# Single replacements in a minibinder against probable chorismate pyruvate-lyase

The target was a probable chorismate pyruvate-lyase from Gammaproteobacteria.

Target sequence: MLKSQTHWHPAPTAKLPAELAGWLTDKGSLTLRLQQTSQQQFKVDLQQTGWQKPLPEEALKLEQPLYEHAYCREVILRDGDQARVFARTIVPRVSYQALQAHLHIHHLGNRSLGEILFTDPAIKRGPLEVASLRSGQSLFELAKHSSNELNESSIMWARRSCFYFADNSLLVCEIFLPNQDWS

Starting binder sequence: MIEVNEKYYKKTAKLFKKYINKEIGAEELIDKLAIVFFSLDEEEKEKIYVVLYLEYKKEGKEEEFLEELEKLKEYIFGTRQFKKILKKFKEYE

The two are predicted to dock like this:
Amino acid sequence: MLKSQTHWHPAPTAKLPAELAGWLTDKGSLTLRLQQTSQQQFKVDLQQTGWQKPLPEEALKLEQPLYEHAYCREVILRDGDQARVFARTIVPRVSYQALQAHLHIHHLGNRSLGEILFTDPAIKRGPLEVASLRSGQSLFELAKHSSNELNESSIMWARRSCFYFADNSLLVCEIFLPNQDWS
Amino acid sequence: MIEVNEKYYKKTAKLFKKYINKEIGAEELIDKLAIVFFSLDEEEKEKIYVVLYLEYKKEGKEEEFLEELEKLKEYIFGTRQFKKILKKFKEYE
């Protein structure tokens, strides 16, 4: 079944909900900010890791062939039992081989790959893009399994950016889960 | 359906046998499994683990296998994938 694509916008030009605008456009570490603002216990909860075809929109952003598999890593960033952010990272094969030599990706366990990428001086971050997600969009459907309380009119907000290790790109997408206070 | 790539299944089975027999540690197992699964998608990975589980079950060793798999889950699977695989194991009971 073909799901509709996400409509991504450059973060500076997007109209954002007031309570999430600061989170969606923050050029700092999302993981650190979630850790510092956690009320219970911050946790990174690995959901899935392995090779799969990325979504067409992800393959296009990474400029890789649509049929080619990429390394996919999905985590939930939690405050205690509250799932706060669903993070999905797509790493093309060439990028994986380069990063594995540098970071030992397959030994990450329940660590945040996004945070590791953000803090590594050898890795550069590209521009942020933002989008709203609605039922029927592929990213919405992937993230909804991480949320306890969704209805048909629910909206989730996401951001993404490419990261670069030398000339090798990878894509990080972070989806802010609903039914919680982001202020 | 349990059609697996025999080459990759045999490599995986050999590695787990060495690990359970304490001939290699968890770090070496994780490293070598990453090499084996580099070319395989999630569906092939799941099929291999189902077949591997069934072989240990034939020998009455499925509890030991599951115990070790649980220890490795945060490196090999993650919570959601591990629950999915455990559910598939039960489908062949």

All structures and rankings here were computed predictions, and none was checked by experiment.

## p.Gly78Leu

Gly78, in a binder loop, lightly brushed the target's strand residues Leu46, Gln47 and Gln48. With leucine there, the mutant ranked far worse and was dropped. No reliable binding arrangement was predicted, perhaps because this spot had little room for a side chain or needed glycine's backbone freedom.

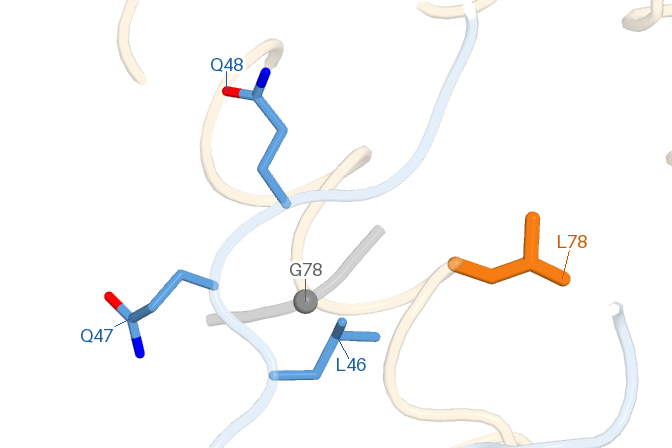
The p.Gly78Leu mutant laid onto the parent's pose near target Leu46, Gln47 and Gln48, with the old residue gray, the new one orange and the target's residues blue. Only one of the repeated predictions is pictured each time, with dashes for its possible hydrogen bonds; only those that persist from model to model count as bonds in the text.

## p.Asp31Pro

Asp31, in the binder's second helix, hydrogen-bonded to target His106 and His107 and rested against the latter. Predicted affinity fell sharply with proline, so aspartate stayed. The mutant could not be placed with confidence. Proline lacks both a carboxylate and a backbone NH, so it probably removed those bonds and disturbed the helix.

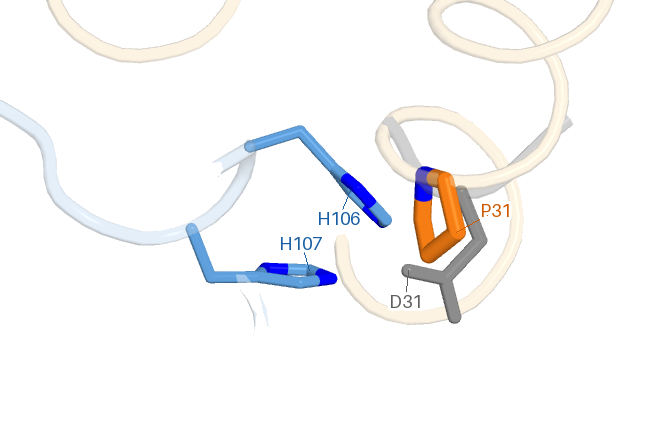
The p.Asp31Pro mutant laid onto the parent's pose beside target His106 and His107.

## p.Phe37Met

Phe37, further along that helix, only grazed target Trp51. The methionine mutant ranked far below the parent sequence and had no dependable pose. So faint a contact did not explain the loss, though the ring may have supported the binder's own fold.

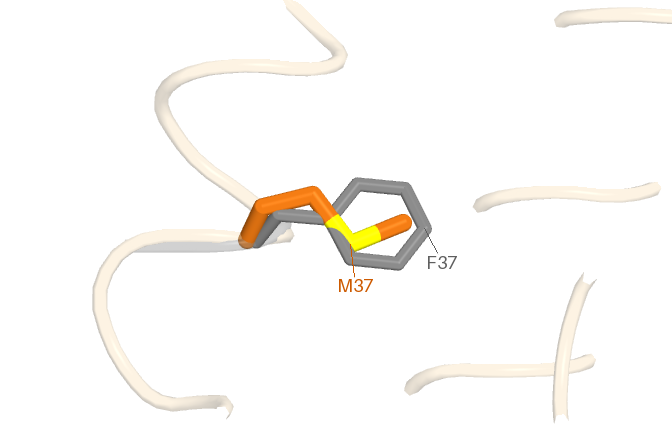
The site of p.Phe37Met, with no target residue close enough to be drawn.

## p.Glu74Asp

The binder's Glu74, in its fourth helix, lay against target loop residue Asn110 and hydrogen-bonded to it. Aspartate ranked better and entered the parent sequence. Both contacts persisted, leaving the gain unexplained; possibly the shorter side chain gave up less freedom in making the same bond.

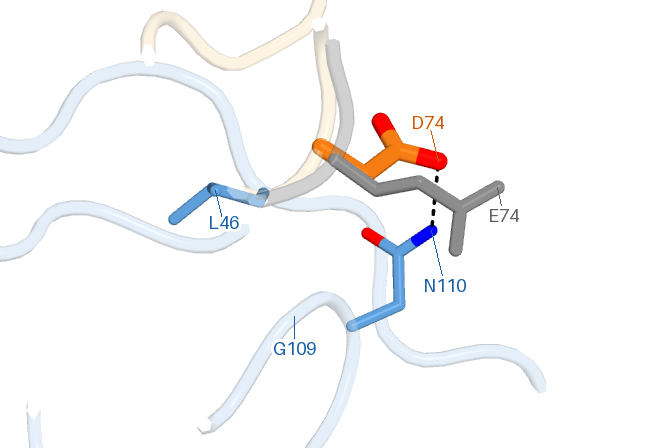
Close-up of p.Glu74Asp with target Leu46, Gly109 and Asn110.

## p.Arg80Asn

Arg80, in the binder's fifth helix, formed a salt bridge with the target's Glu74. It also touched target Gln47, Gln48 and His145, hydrogen-bonding to Gln48 and, backbone to backbone, to Gln47. Predicted affinity fell steeply with asparagine, and arginine was kept. No convincing complex emerged, plausibly because a short, neutral amide could not replace arginine's reach and charge.

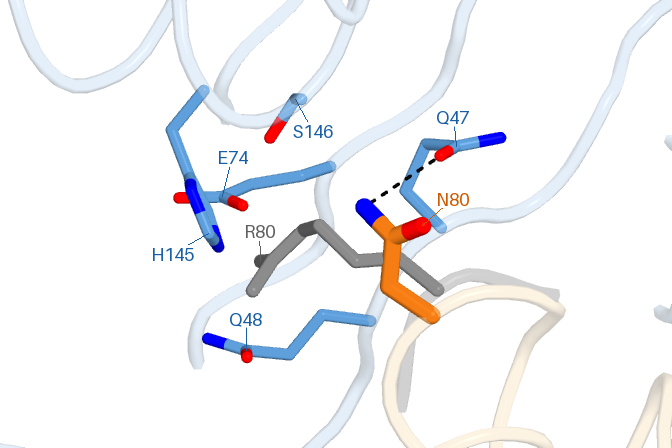
Close-up of p.Arg80Asn with target Gln47, Gln48, Glu74, His145 and Ser146.

## p.Lys45Tyr

From the binder's third helix, Lys45 hydrogen-bonded to the backbone of target Thr49. Tyrosine ranked much worse and was set aside. The mutant's placement was uncertain, but a rigid ring probably could not reach the backbone as the flexible lysine had.

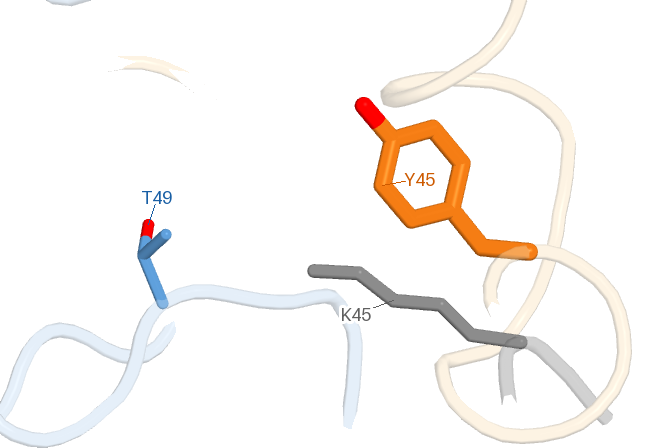
The p.Lys45Tyr replacement beside target Thr49.

## p.Asp41Gly

Asp41, in a binder loop, made only glancing contact with target Trp51 and His69. Predicted affinity rose greatly with glycine, which joined Asp74 in the parent sequence.

Gly41 itself stayed at the margin, but its neighbors' contacts shifted. Binder Ser39 gained a backbone hydrogen bond to target His69 and contact with target Arg93, while binder Phe38 lost its backbone bond to Arg93. Glycine likely let the loop settle into a better-fitting shape.

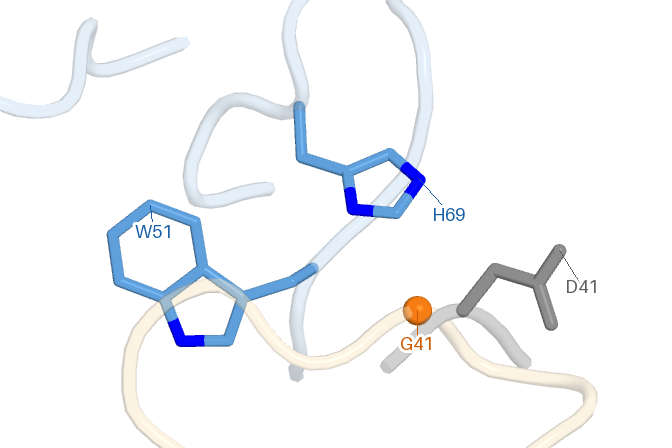
The p.Asp41Gly replacement near target Trp51 and His69.

## p.Gln81Tyr

Gln81, in the binder's fifth helix, shared a backbone hydrogen bond with target Gln47 and leaned on Gln48. The tyrosine mutant ranked far worse, leaving the parent sequence unchanged. It gave no trustworthy pose, suggesting that a bulky ring fitted poorly beside this polar stretch of strand.

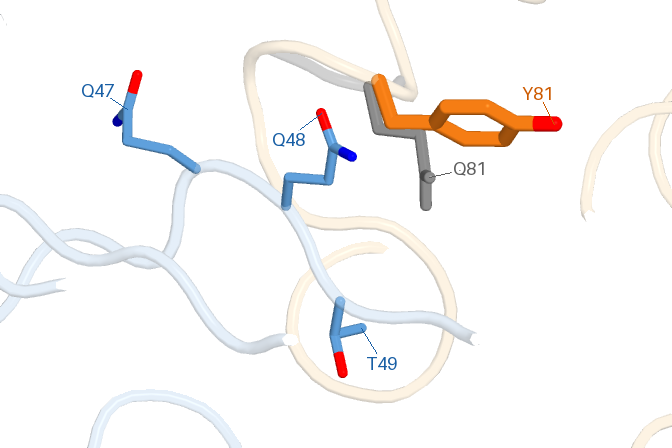
Close-up of p.Gln81Tyr with target Gln47, Gln48 and Thr49.

## p.Phe38Val

Binder loop residue Phe38 nestled against target Trp51, Arg93, Tyr96 and Gln97. Predicted affinity fell with valine, so phenylalanine remained. Valine reached only Trp51, and binder Ser39 no longer rested on Arg93. The smaller side chain was still hydrophobic but apparently could not span this partly aromatic patch.

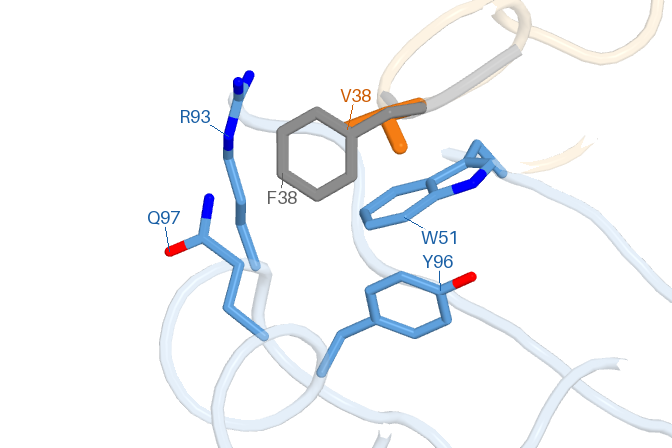
The p.Phe38Val replacement among target Trp51, Arg93, Tyr96 and Gln97.

## p.Ser39Thr

In the same binder loop, Ser39 made a backbone hydrogen bond to target His69 and both touched and hydrogen-bonded to target Arg93. Threonine ranked worse and was not kept. Only a faint contact with Arg93 survived. Since threonine also carries a hydroxyl, its extra methyl group was the likely cause, perhaps by shifting the loop.

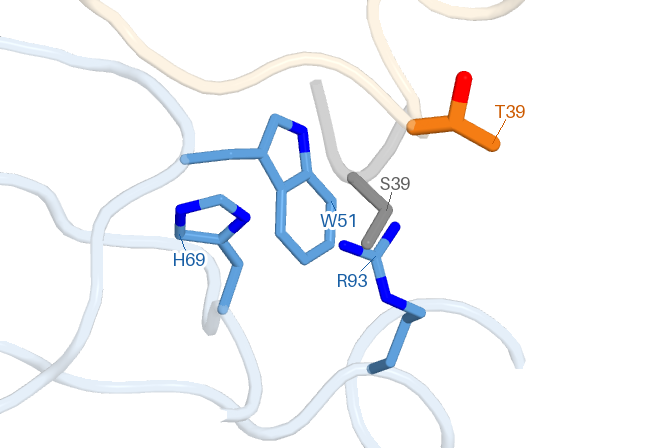
Close-up of p.Ser39Thr with target Trp51, His69 and Arg93.

## p.Glu42Asn

Glu42, in the binder's third helix, was hydrogen-bonded to target Trp51, backbone to backbone. With asparagine, predicted affinity rose, and this mutant became the parent sequence. Asn42 kept that bond, added one to the backbone of target Thr49 and settled against Gly50. Its short amide can donate hydrogen bonds, unlike glutamate's carboxylate, which probably suited the strand's exposed backbone.

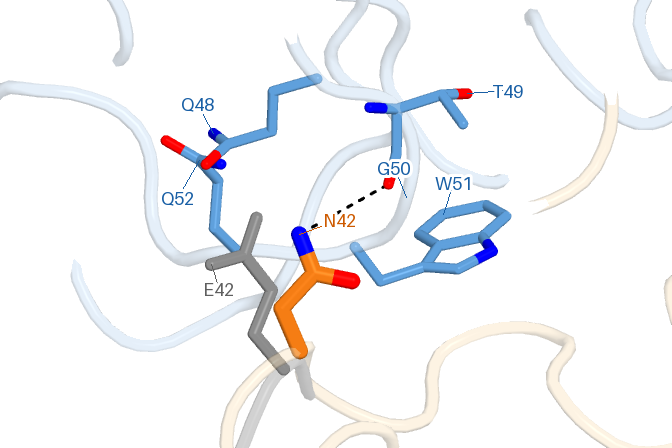
The p.Glu42Asn replacement along target residues Gln48 to Gln52.

## p.Gln81Phe

Binder Gln81 still had its backbone bond to target Gln47 and its contact with Gln48. Phenylalanine ranked below the parent sequence and was discarded. The backbone bond held, but the Gln48 contact disappeared.

Further away, backbone bonds from binder Phe37 to target Trp51 and from binder Ser39 to target His69 were lost, while binder Phe38 regained its bond to target Arg93. Together with the tyrosine result, this suggested that position 81 accommodated aromatic rings poorly.

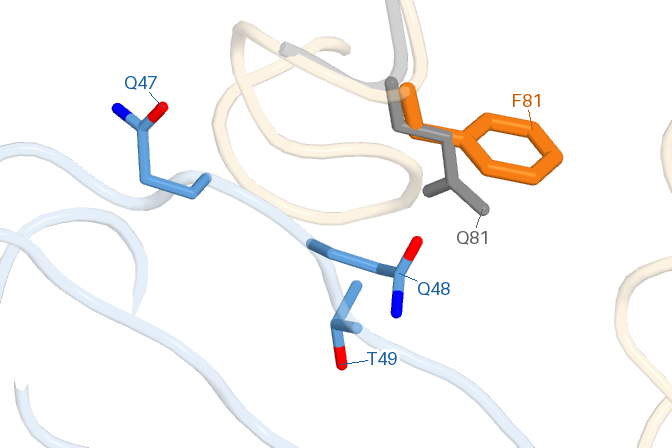
Close-up of p.Gln81Phe with target Gln47, Gln48 and Thr49.

## p.Phe77Asn

Phe77, in the binder's fourth helix, met target Thr49 through a hydrogen bond between their backbones. Asparagine brought a large fall in predicted affinity and was rejected. That bond survived, yet binder Phe37 and Ser39 again lost their backbone bonds as Phe38 regained its own. The local contact did not explain the fall; the ring may have braced the binder internally.

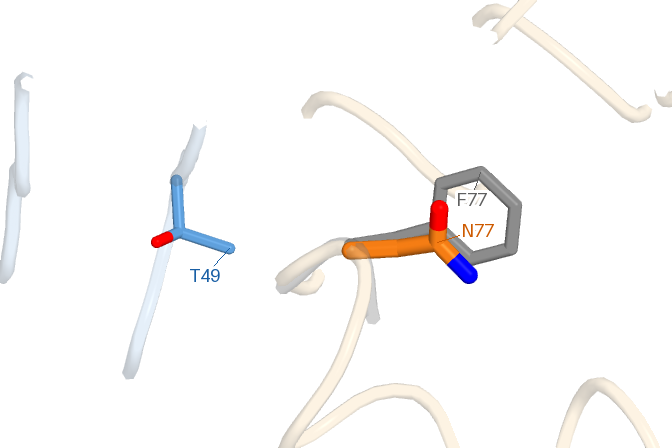
The p.Phe77Asn replacement beside target Thr49.

## p.Gly41Lys

Gly41 of the binder loop skimmed target Trp51 and His69. The lysine mutant ranked far worse, so glycine stayed. Lysine pressed against His69, but the backbone bonds of binder Phe37 and Ser39 were lost. Acidic and basic residues had now both fared much worse than glycine, pointing to space or backbone shape more than charge.

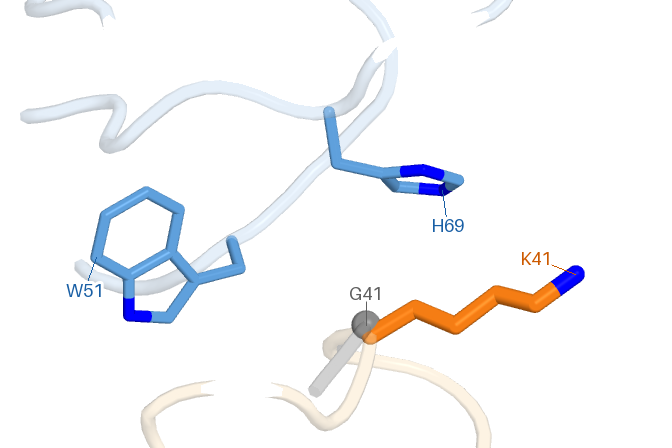
The p.Gly41Lys replacement near target Trp51 and His69.

## p.Arg80Asn in the updated parent sequence

With Gly41 and Asn42 present, binder Arg80 still formed its salt bridge with target Glu74, along with contact and a backbone bond to target Gln47. Asparagine again ranked worse, though less severely, and was not adopted.

This time a pose was predicted, in which Asn80 kept the Gln47 contacts and added a hydrogen bond there. The salt bridge was gone, as were the backbone bonds of binder Phe37 and Ser39, while that of Phe38 returned. The added bonds apparently could not make up for these losses.

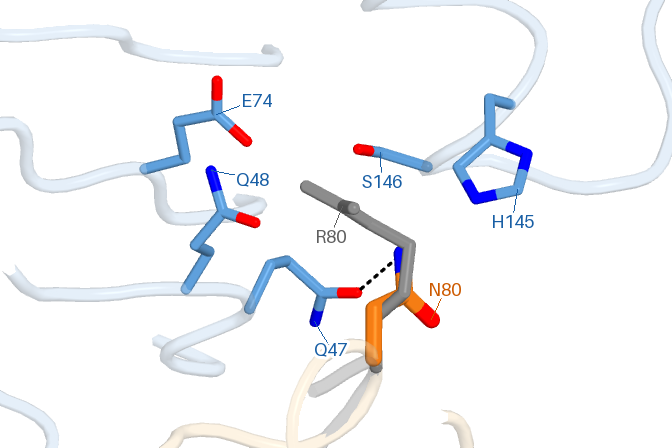
Close-up of p.Arg80Asn with target Gln47, Gln48, Glu74, His145 and Ser146.

## p.Asp41Gly/p.Glu42Asn/p.Glu74Asp

The best design carried these three replacements. It ranked far better than the start, and its interface was predicted with confidence.

Final binder sequence: MIEVNEKYYKKTAKLFKKYINKEIGAEELIDKLAIVFFSLGNEEKEKIYVVLYLEYKKEGKEEEFLEELEKLKDYIFGTRQFKKILKKFKEYE

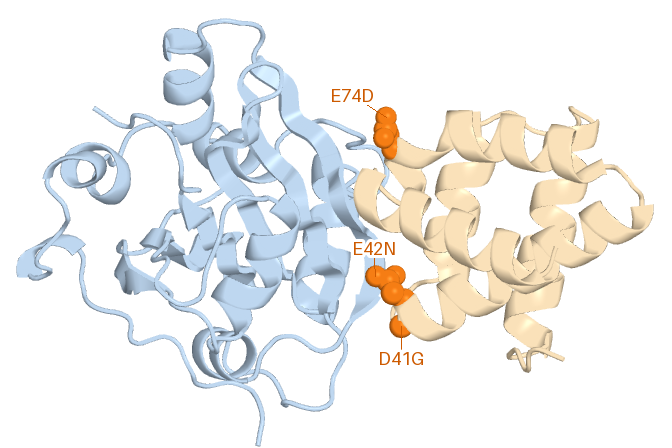
The whole final complex, with the target pale blue, the binder pale orange and p.Asp41Gly/p.Glu42Asn/p.Glu74Asp marked by orange spheres.

## What the predictions favored

The predictions favored a binder that hydrogen-bonded along the target strand from Asp45 to Trp51, using binder positions 37, 42, 45, 77 and 79 to 81. They preferred a short amide at 42, lysine at 45, glutamine at 81 and a long, positive arginine at 80 to reach target Glu74.

Elsewhere, they favored a large aromatic at binder position 38 against target Trp51, Tyr96 and Gln97, with a small serine at 39 and glycine at 41. Target His106, His107 and Asn110 were met by short acidic side chains at binder positions 31 and 74, with further packing on that loop from binder Glu27, Ile30, Ala34 and Tyr75.

The rankings argued against enlarging binder Ser39, Gly41 or Gly78, putting proline at 31, or placing aromatic rings at 45 or 81. They also favored keeping binder Phe37 and Phe77, even though both met the target mainly through their backbones.